Student: How does an antibody grip a site where aspartates, a glutamate and a few basic residues surround small hydrophobic side chains? The target is a DUF4139 domain-containing protein from Candidatus Hydrogenedentes bacterium ADurb.Bin179, possibly just one domain of it.

Target: MRLTLGKAFDVVGDRTQDDYKALGPNSHESAFTIVVRNRKDTAIKVDVVEPMPGDWTVLEESSPHVKKDARTAIFTLDVPADGEVKLSYRVRVKS

Starting antibody Fv: VH: EVQLVESGGGLVQPGKSLKLSCEASGFTFSKYSMHWVRQAPGRGLESVAYINRNGDNTKYADAVKGRFTVSRDNAKNLLFLQMNILKSEDTAMYYCARKESSREYWGQGTMVTVSS VL: DIQMTQSPSSLPASLGDRVTINCQASQDIGKFLNWYQQKPGKAPKLLIYYANRLEDGVPSRFSGSGSGRDSSFTISSLESEDIGSYYCQQLFALPLTFGPGTKLEIK

The two are predicted to dock like this:
């Protein structure tokens, strides 16, 4: 996920894929880091909505997720005033 | 290793001015918001002034608004506090602090004494 | 500005005691709260951040809990080196305000 300047000017996110491991012809693991920066004078809650293909399982996470549906996980982050939070997770996907 | 070194404190008469400096090393200064915290002798900690990473957002405690100005020089890794119209209640140890989300790193402080 | 209070203001305790210090905010600050230890003549030292996370190198006898308006800080078994003043600080909104402090003394 990559925010651009505009209507989310005070909240910026950067998404990086840290790792990819093929486990078999229909299975892999991926790891991601998302940095969310809050430029506001007050803390905010940010929902990071992550697409999840296939049959997925989060193996490691820095903050808990909620399964929204079969294709979507939501990580809710508490971001301090004029601060940032790093979300990292590793997911296994089977198709 | 993060290092923050304050300087510029001293004895000064009421109504006069003083400029504090904080020199940062061991990290990329321009990526962090900074603030000044003071502590009067025998008293608690009090936030004084806050400045974001690029210097375009500043906040002040009510007791110092209009008298103190926080600024930074990112090219020189310096944080400043310009203190004008000093009062005896401004007597305190002044600490420079780096904000890193929910963490803060502190210098050792510089003492300002306002006395006639 | 968010007002922070602490109780007690002074806490005499014996070695080995379980010590608890409370902090209250004038509004809901979630878990955006730090705890600091300050020894006489020294800069404050961060012990706990985000209400309950232990800073690196801080002994496990220190802990924090709470959310919203009420937070607490606990030393499970007091040691002589723990003498000093303890401050909470909210990080929910600028300006980042402190509690008035708790002076911890050995009886």
């Amino acid at each position: 996920m990559r925010l651009t300047l505009g209507k989310a000017f005070d909240v910026v996110g950067d998404r990086t894929q840290d790792d990819y491991k093929a486990l078999g012809p229909n299975s892999h693991e991926s790891a991601f880091t998302i940095v969310v920066r809050n430029r506001k004078d007050t803390a905010i809650k940010v929902d990071v909505v992550e697409p999840m293909p296939g049959d997925w399982t989060v193996l490691e996470e820095s903050s808990p997720h909620v399964k929204k549906d079969a294709r979507t996980a939501i990580f809710t982050l508490d971001v301090p005033a004029d601060g940032e939070v790093k979300l990292s997770y590793r997911v296994r996907v089977k198709s | 290793e993060v290092q923050l070194v304050e300087s510029g404190g001293g004895l000064v008469q009421p109504g006069k001015s003083l400029k504090l400096s904080c020199e940062a090393s061991g990290f990329t200064f321009s990526k962090y918001s900074m603030h000044w915290v003071r502590q009067a002798p025998g008293r608690g900690l009090e936030s004084v002034a806050y400045i974001n990473r690029n210097g375009d957002n500043t906040k002040y405690a009510d007791a110092v608004k209009g008298r103190f100005t926080v600024s930074r020089d990112n090219a020189k890794n310096l944080l400043f506090l310009q203190m004008n119209i000093l009062k005896s209640e401004d007597t305190a140890m002044y600490y420079c602090a780096r904000k890193e989300s929910s963490r803060e790193y502190w210098g050792q402080g510089t003492m300002v004494t306002v006395s006639s | 500005d968010i007002q922070m209070t602490q109780s007690p203001s002074s806490l005499p305790a014996s070695l080995g005691d379980r010590v608890t210090i409370n902090c209250q905010a004038s509004q809901d600050i979630g878990k955006f709260l730090n705890w600091y230890q300050q020894k006489p003549g020294k800069a404050p030292k961060l012990l706990i951040y985000y209400a309950n996370r232990l800073e690196d190198g801080v002994p496990s006898r220190f802990s924090g809990s709470g959310s919203g308006r009420d937070s607490s800080f606990t030393i499970s078994s007091l040691e002589s080196e723990d003498i000093g003043s303890y401050y909470c600080q909210q990080l929910f909104a600028l300006p980042l305000t402190f509690g008035p402090g708790t002076k911890l003394e050995i009886k």

Tutor: Burying a charge costs hydration, which polar partners must repay. Every structure and effect discussed here comes from computation, not measurement. Numbering is sequential along each chain; H: and L: mark the antibody's heavy and light chains, and target residues have no prefix.

Initially, H:Ser33 and H:Tyr50 hydrogen-bond to Asp82, H:Asn57 and H:Lys59 engage Asp41, and L:Phe32 rests against Ala43, Asp78, Val79 and Pro80.

Student: What does serine in place of H:Arg53, in CDR-H2, do?

Tutor: It underperforms the starting design in silico. The arginine sits near Arg37, so removing it might relieve repulsion, yet the candidate has no reliable predicted pose. The contacts leave this unexplained, and the arginine stays.

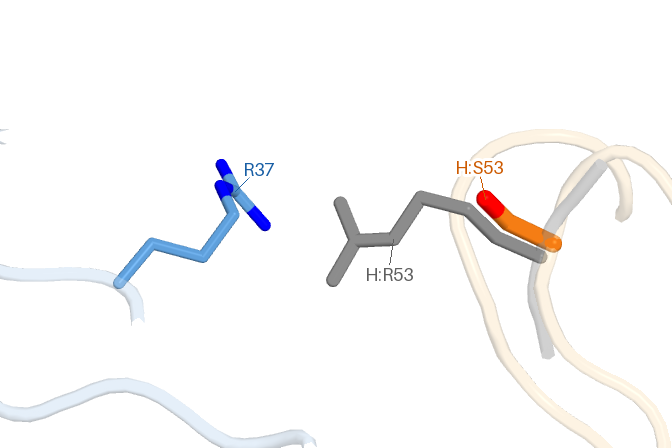
Serine in place of H:Arg53 near Arg37, laid onto the earlier pose, with the old side chain gray, the new one orange and target residues blue. Only one of the repeated predictions is pictured each time, with dashes for its possible hydrogen bonds; the discussion ignores those that don't recur across predictions.

Student: And histidine in place of L:Tyr50, in CDR-L2?

Tutor: Computed binding rises sharply, making this the best design so far. Both rings touch Asp78 and hydrogen-bond to it; the smaller imidazole may suit that carboxylate better. Elsewhere, H:Arg53 trades Arg37 for contact with Arg39, H:Glu100 approaches Glu84, and H:Lys99 loses its hydrogen bonds to the backbone of Ala81 and Asp82, so the cause may not be purely local.

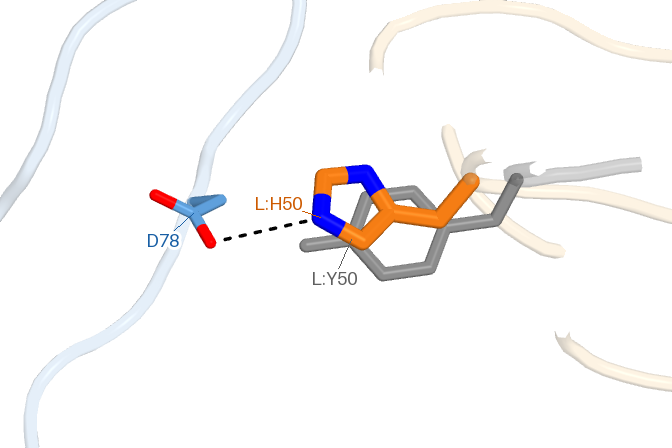
Histidine in place of L:Tyr50, with Asp78.

Student: Keeping that histidine, what about glutamate in place of L:Leu94, in CDR-L3?

Tutor: Computed binding goes down, so leucine remains. The backbone hydrogen bond and packing with Asp41 survive, but contact with Ala81 disappears. Another carboxylate is probably unwelcome near Asp41 and Asp82.

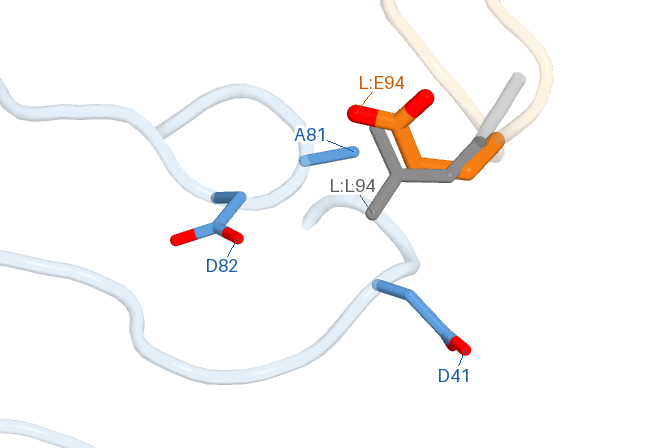
Glutamate in place of L:Leu94, with Asp41, Ala81 and Asp82.

Student: Suppose it is lysine in place of L:Leu94, with valine in place of L:Leu91?

Tutor: The pair underperforms the best design so far in silico and is dropped. Valine preserves the Pro80 contact and the backbone bond to Ala81. Lysine gains a salt bridge to Asp41 and touches Asp82 instead of Ala81. H:His35 gains a hydrogen bond to Asp82, while H:Ser101 loses one to the Glu84 backbone. Position 94 may prefer a nonpolar group, though valine could share the blame.

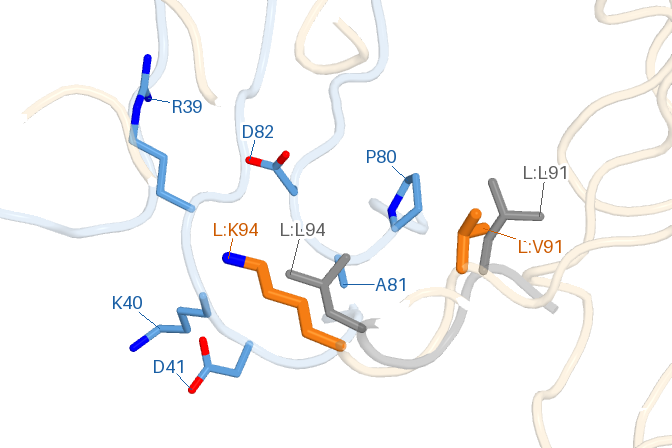
Lysine in place of L:Leu94 and valine in place of L:Leu91, with Asp41, Pro80, Ala81 and Asp82.

Student: How does tyrosine in place of H:Asn57, in CDR-H2, fare?

Tutor: Computed binding falls steeply, and the swap is discarded. Tyrosine still hydrogen-bonds to Asp41, but the pose shifts and H:Arg53 leaves Arg39. The ring may be too bulky to make that bond from the original arrangement.

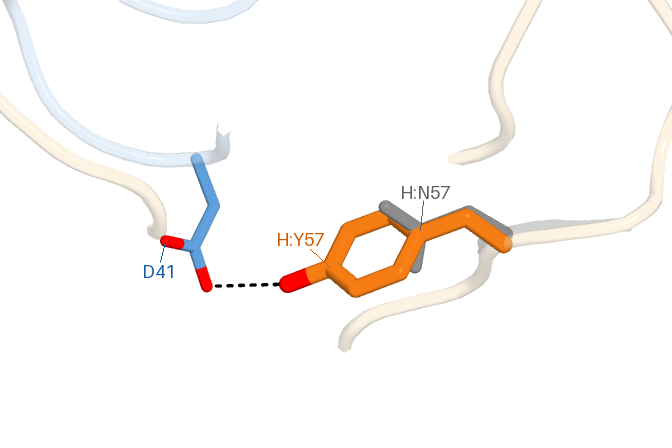
Tyrosine in place of H:Asn57, with Asp41.

Student: What about phenylalanine in place of both H:Tyr50 and H:Asn52, in the same loop?

Tutor: This candidate badly underperforms in silico, with no dependable pose, and neither swap is kept. The tyrosine touches Asp82 and hydrogen-bonds to it, while the asparagine only grazes it. Removing a hydroxyl and adding a greasy ring could leave that charge poorly satisfied, but the two effects cannot be separated.

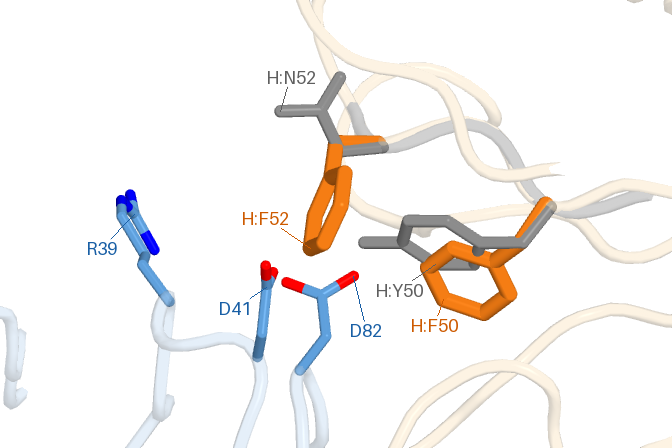
Phenylalanine in place of H:Tyr50 and H:Asn52, laid onto the earlier pose, with Arg39, Asp41 and Asp82.

Student: And serine in place of H:Asn57?

Tutor: Computed binding is essentially unchanged, so asparagine stays. Serine loses the Asp41 hydrogen bond and makes no lasting target contact. Set beside the tyrosine result, this suggests that avoiding bulk matters more here than keeping the bond.

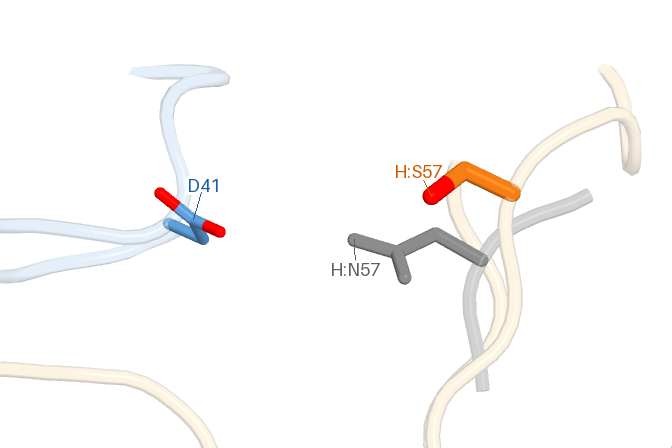
Serine in place of H:Asn57, with Asp41.

Student: What follows from threonine in place of H:Ser33, in CDR-H1, plus tyrosine in place of L:His50?

Tutor: A large drop in computed binding, so both are set aside. The serine and histidine hydrogen-bond to Asp82 and Asp78 respectively; the candidate has no trustworthy pose. Undoing the helpful histidine swap plausibly costs something, so threonine's share is unknown.

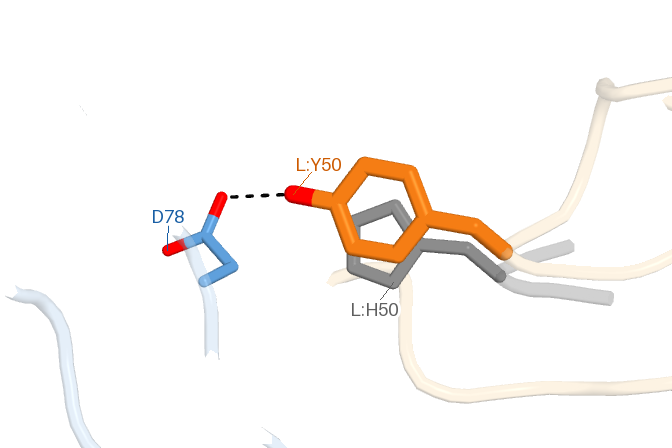
Tyrosine in place of L:His50, with Asp78.

Student: How about aspartate in place of L:Leu91, in CDR-L3?

Tutor: It underperforms by a wide margin in silico, and leucine is retained. Leucine lies against Pro80 and makes a backbone hydrogen bond with Ala81. With aspartate the pose becomes uncertain, perhaps because a charge cannot replace nonpolar packing against proline.

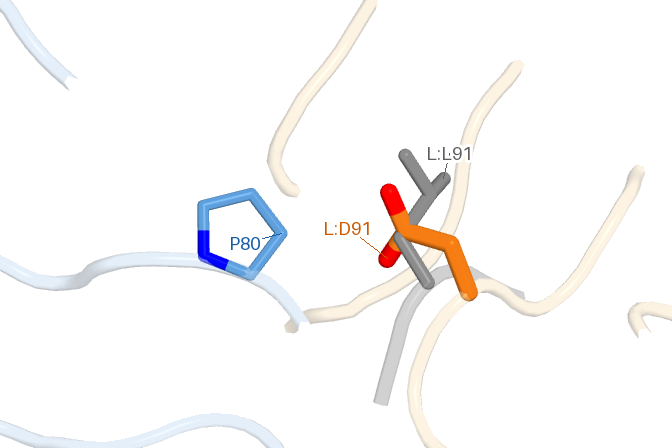
Aspartate in place of L:Leu91, laid onto the earlier pose, with Pro80.

Student: What of its neighbours, with tyrosine in place of L:Phe92 and leucine in place of L:Ala93?

Tutor: Together they outperform the best design so far in silico, and both carry forward. Tyrosine keeps phenylalanine's packing and backbone hydrogen bond with Ala43. Leucine settles against Thr42, where alanine only brushes Asp41, Thr42 and Ala81. The fuller contact might help, but this pairing cannot assign credit.

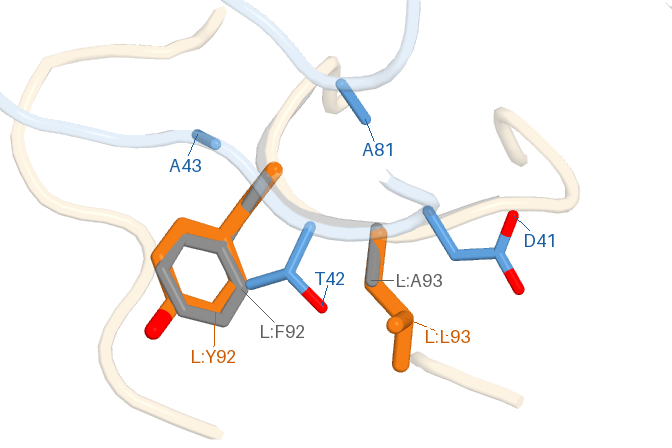
Tyrosine in place of L:Phe92 and leucine in place of L:Ala93, with Asp41, Thr42, Ala43 and Ala81.

Student: And arginine in place of H:Ser102, in CDR-H3?

Tutor: Computed binding goes up, giving a new best design so far. Neither residue holds a consistent contact with the target, so contacts do not explain it. Longer-range attraction to the acidic site is possible, as is an effect on loop shape.

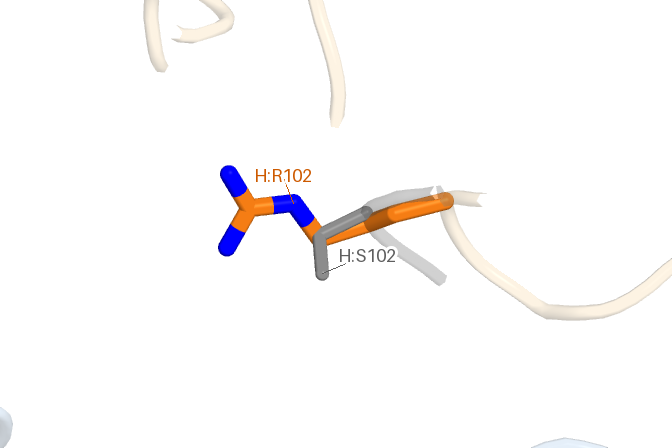
Arginine in place of H:Ser102, with no target residue close enough to draw.

Student: With that arginine kept, what does threonine in place of L:Phe32, in CDR-L1, do?

Tutor: It underperforms in silico and is not adopted. The ring covers Ala43, Asp78, Val79 and Pro80, whereas threonine misses Val79 and only skims the others. New hydrogen bonds from L:Arg53 to Ser63 and the Ser62 backbone apparently cannot repay the lost packing.

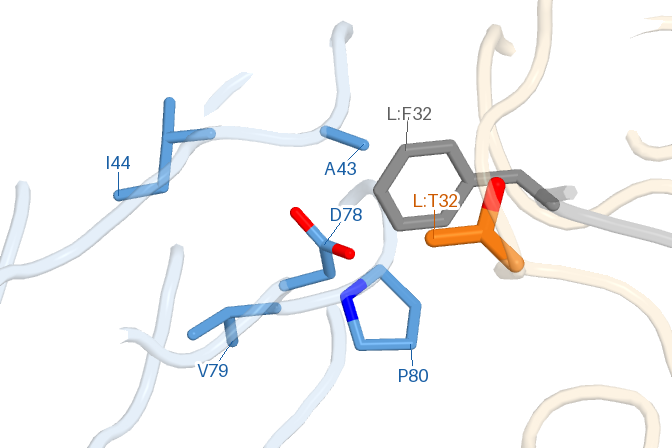
Threonine in place of L:Phe32, with Ala43, Asp78, Val79 and Pro80.

Student: And lysine in place of L:Phe32?

Tutor: Computed binding drops far below the best design so far, and no convincing pose emerges. Lysine could in principle pair with Asp78, but the rest of this patch is largely nonpolar. Both replacements suggest that it needs a broad hydrophobic face, and phenylalanine stays.

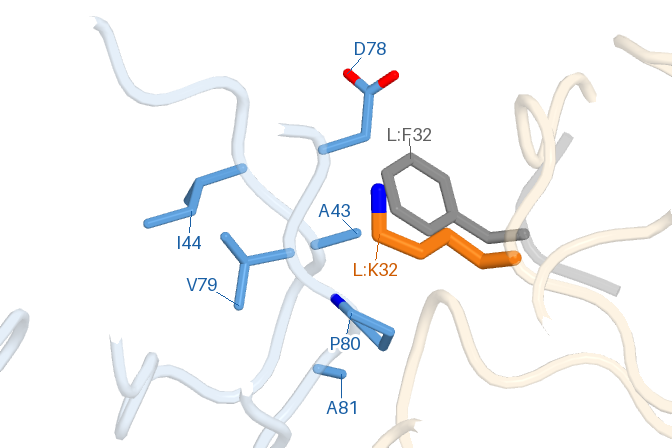
Lysine in place of L:Phe32, laid onto the earlier pose, with Ala43, Asp78, Val79 and Pro80.

Student: What happens with leucine in place of H:Ser33?

Tutor: The candidate strongly underperforms in silico, so serine remains. Leucine cannot supply serine's hydrogen bond to Asp82, and the pose is unresolved. Crowding may contribute too, which would fit the earlier threonine candidate, although that one carries a second swap.

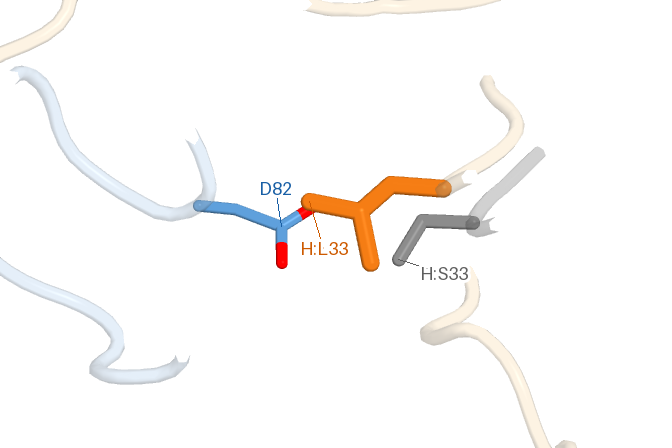
Leucine in place of H:Ser33, laid onto the earlier pose, with Asp82.

Student: What if alanine goes back in place of L:Leu93?

Tutor: Computed binding holds about level, and leucine is left in. The Thr42 packing fades to light touches on Asp41, Thr42 and Ala81, so it seems dispensable. That hints that L:Tyr92 drives the earlier paired gain, though this comparison also includes H:Arg102.

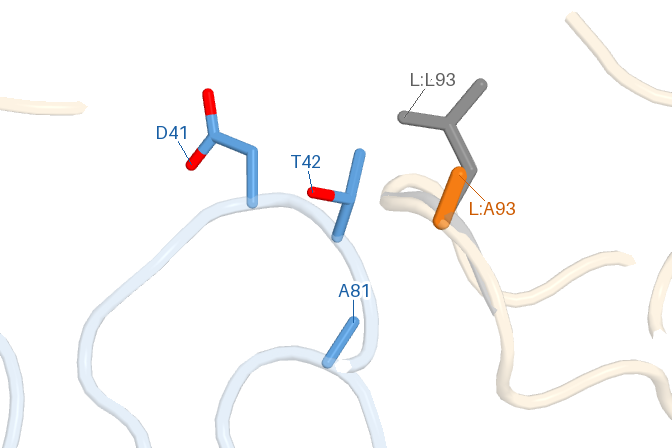
Alanine in place of L:Leu93, with Asp41, Thr42 and Ala81.

Student: And glycine in place of L:Tyr92?

Tutor: Computed binding declines, and tyrosine stays. The backbone hydrogen bond to Ala43 persists, but the packing against it vanishes, even as L:Leu94 gains contact with Ala81. The ring probably contributes surface, and glycine may also loosen the loop.

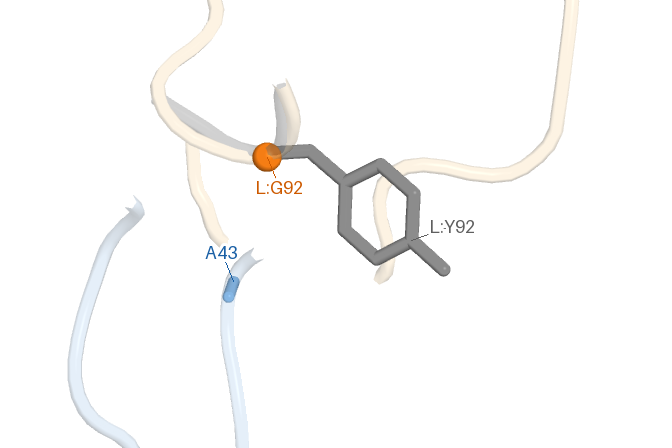
Glycine in place of L:Tyr92, with Ala43.

Student: Which design comes out best overall?

Tutor: The one with L:His50, L:Tyr92, L:Leu93 and H:Arg102. It far outperforms the start in silico, and its interface is confidently predicted.

Final design: VH: EVQLVESGGGLVQPGKSLKLSCEASGFTFSKYSMHWVRQAPGRGLESVAYINRNGDNTKYADAVKGRFTVSRDNAKNLLFLQMNILKSEDTAMYYCARKESRREYWGQGTMVTVSS VL: DIQMTQSPSSLPASLGDRVTINCQASQDIGKFLNWYQQKPGKAPKLLIYHANRLEDGVPSRFSGSGSGRDSSFTISSLESEDIGSYYCQQLYLLPLTFGPGTKLEIK

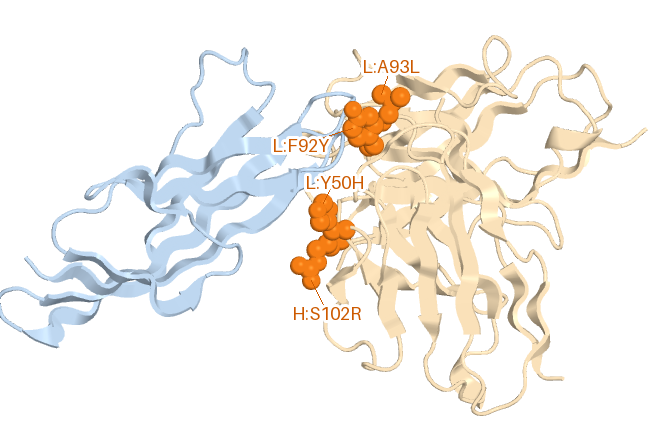
The whole final complex, with the target pale blue, the antibody pale orange and side chains that differ from the start as orange spheres.

Student: So what does this target want from a binder?

Tutor: The predictions favor compact or well-placed polar partners for its aspartates: histidine at L:50 for Asp78, and the hydroxyls of H:Ser33 and H:Tyr50 for Asp82. H:Lys59 pairs with Asp41 in the final model, though no swap tests it. Between the charges, they favor hydrophobic cover: phenylalanine at L:32, an aromatic ring at L:92, and leucine at L:91 and L:94, with CDR-L3 hydrogen-bonding backbone to backbone with Asp41, Ala43 and Ala81. Arginine is favored at H:53 and H:102 for unclear reasons, while L:93 accepts alanine or leucine and H:57 asparagine or serine.

The predictions argue against bulk at H:57, greasy replacements around Asp82, shrinking the rings at L:32 and L:92, and putting charges where nonpolar side chains do the packing, even when an opposite charge lies nearby.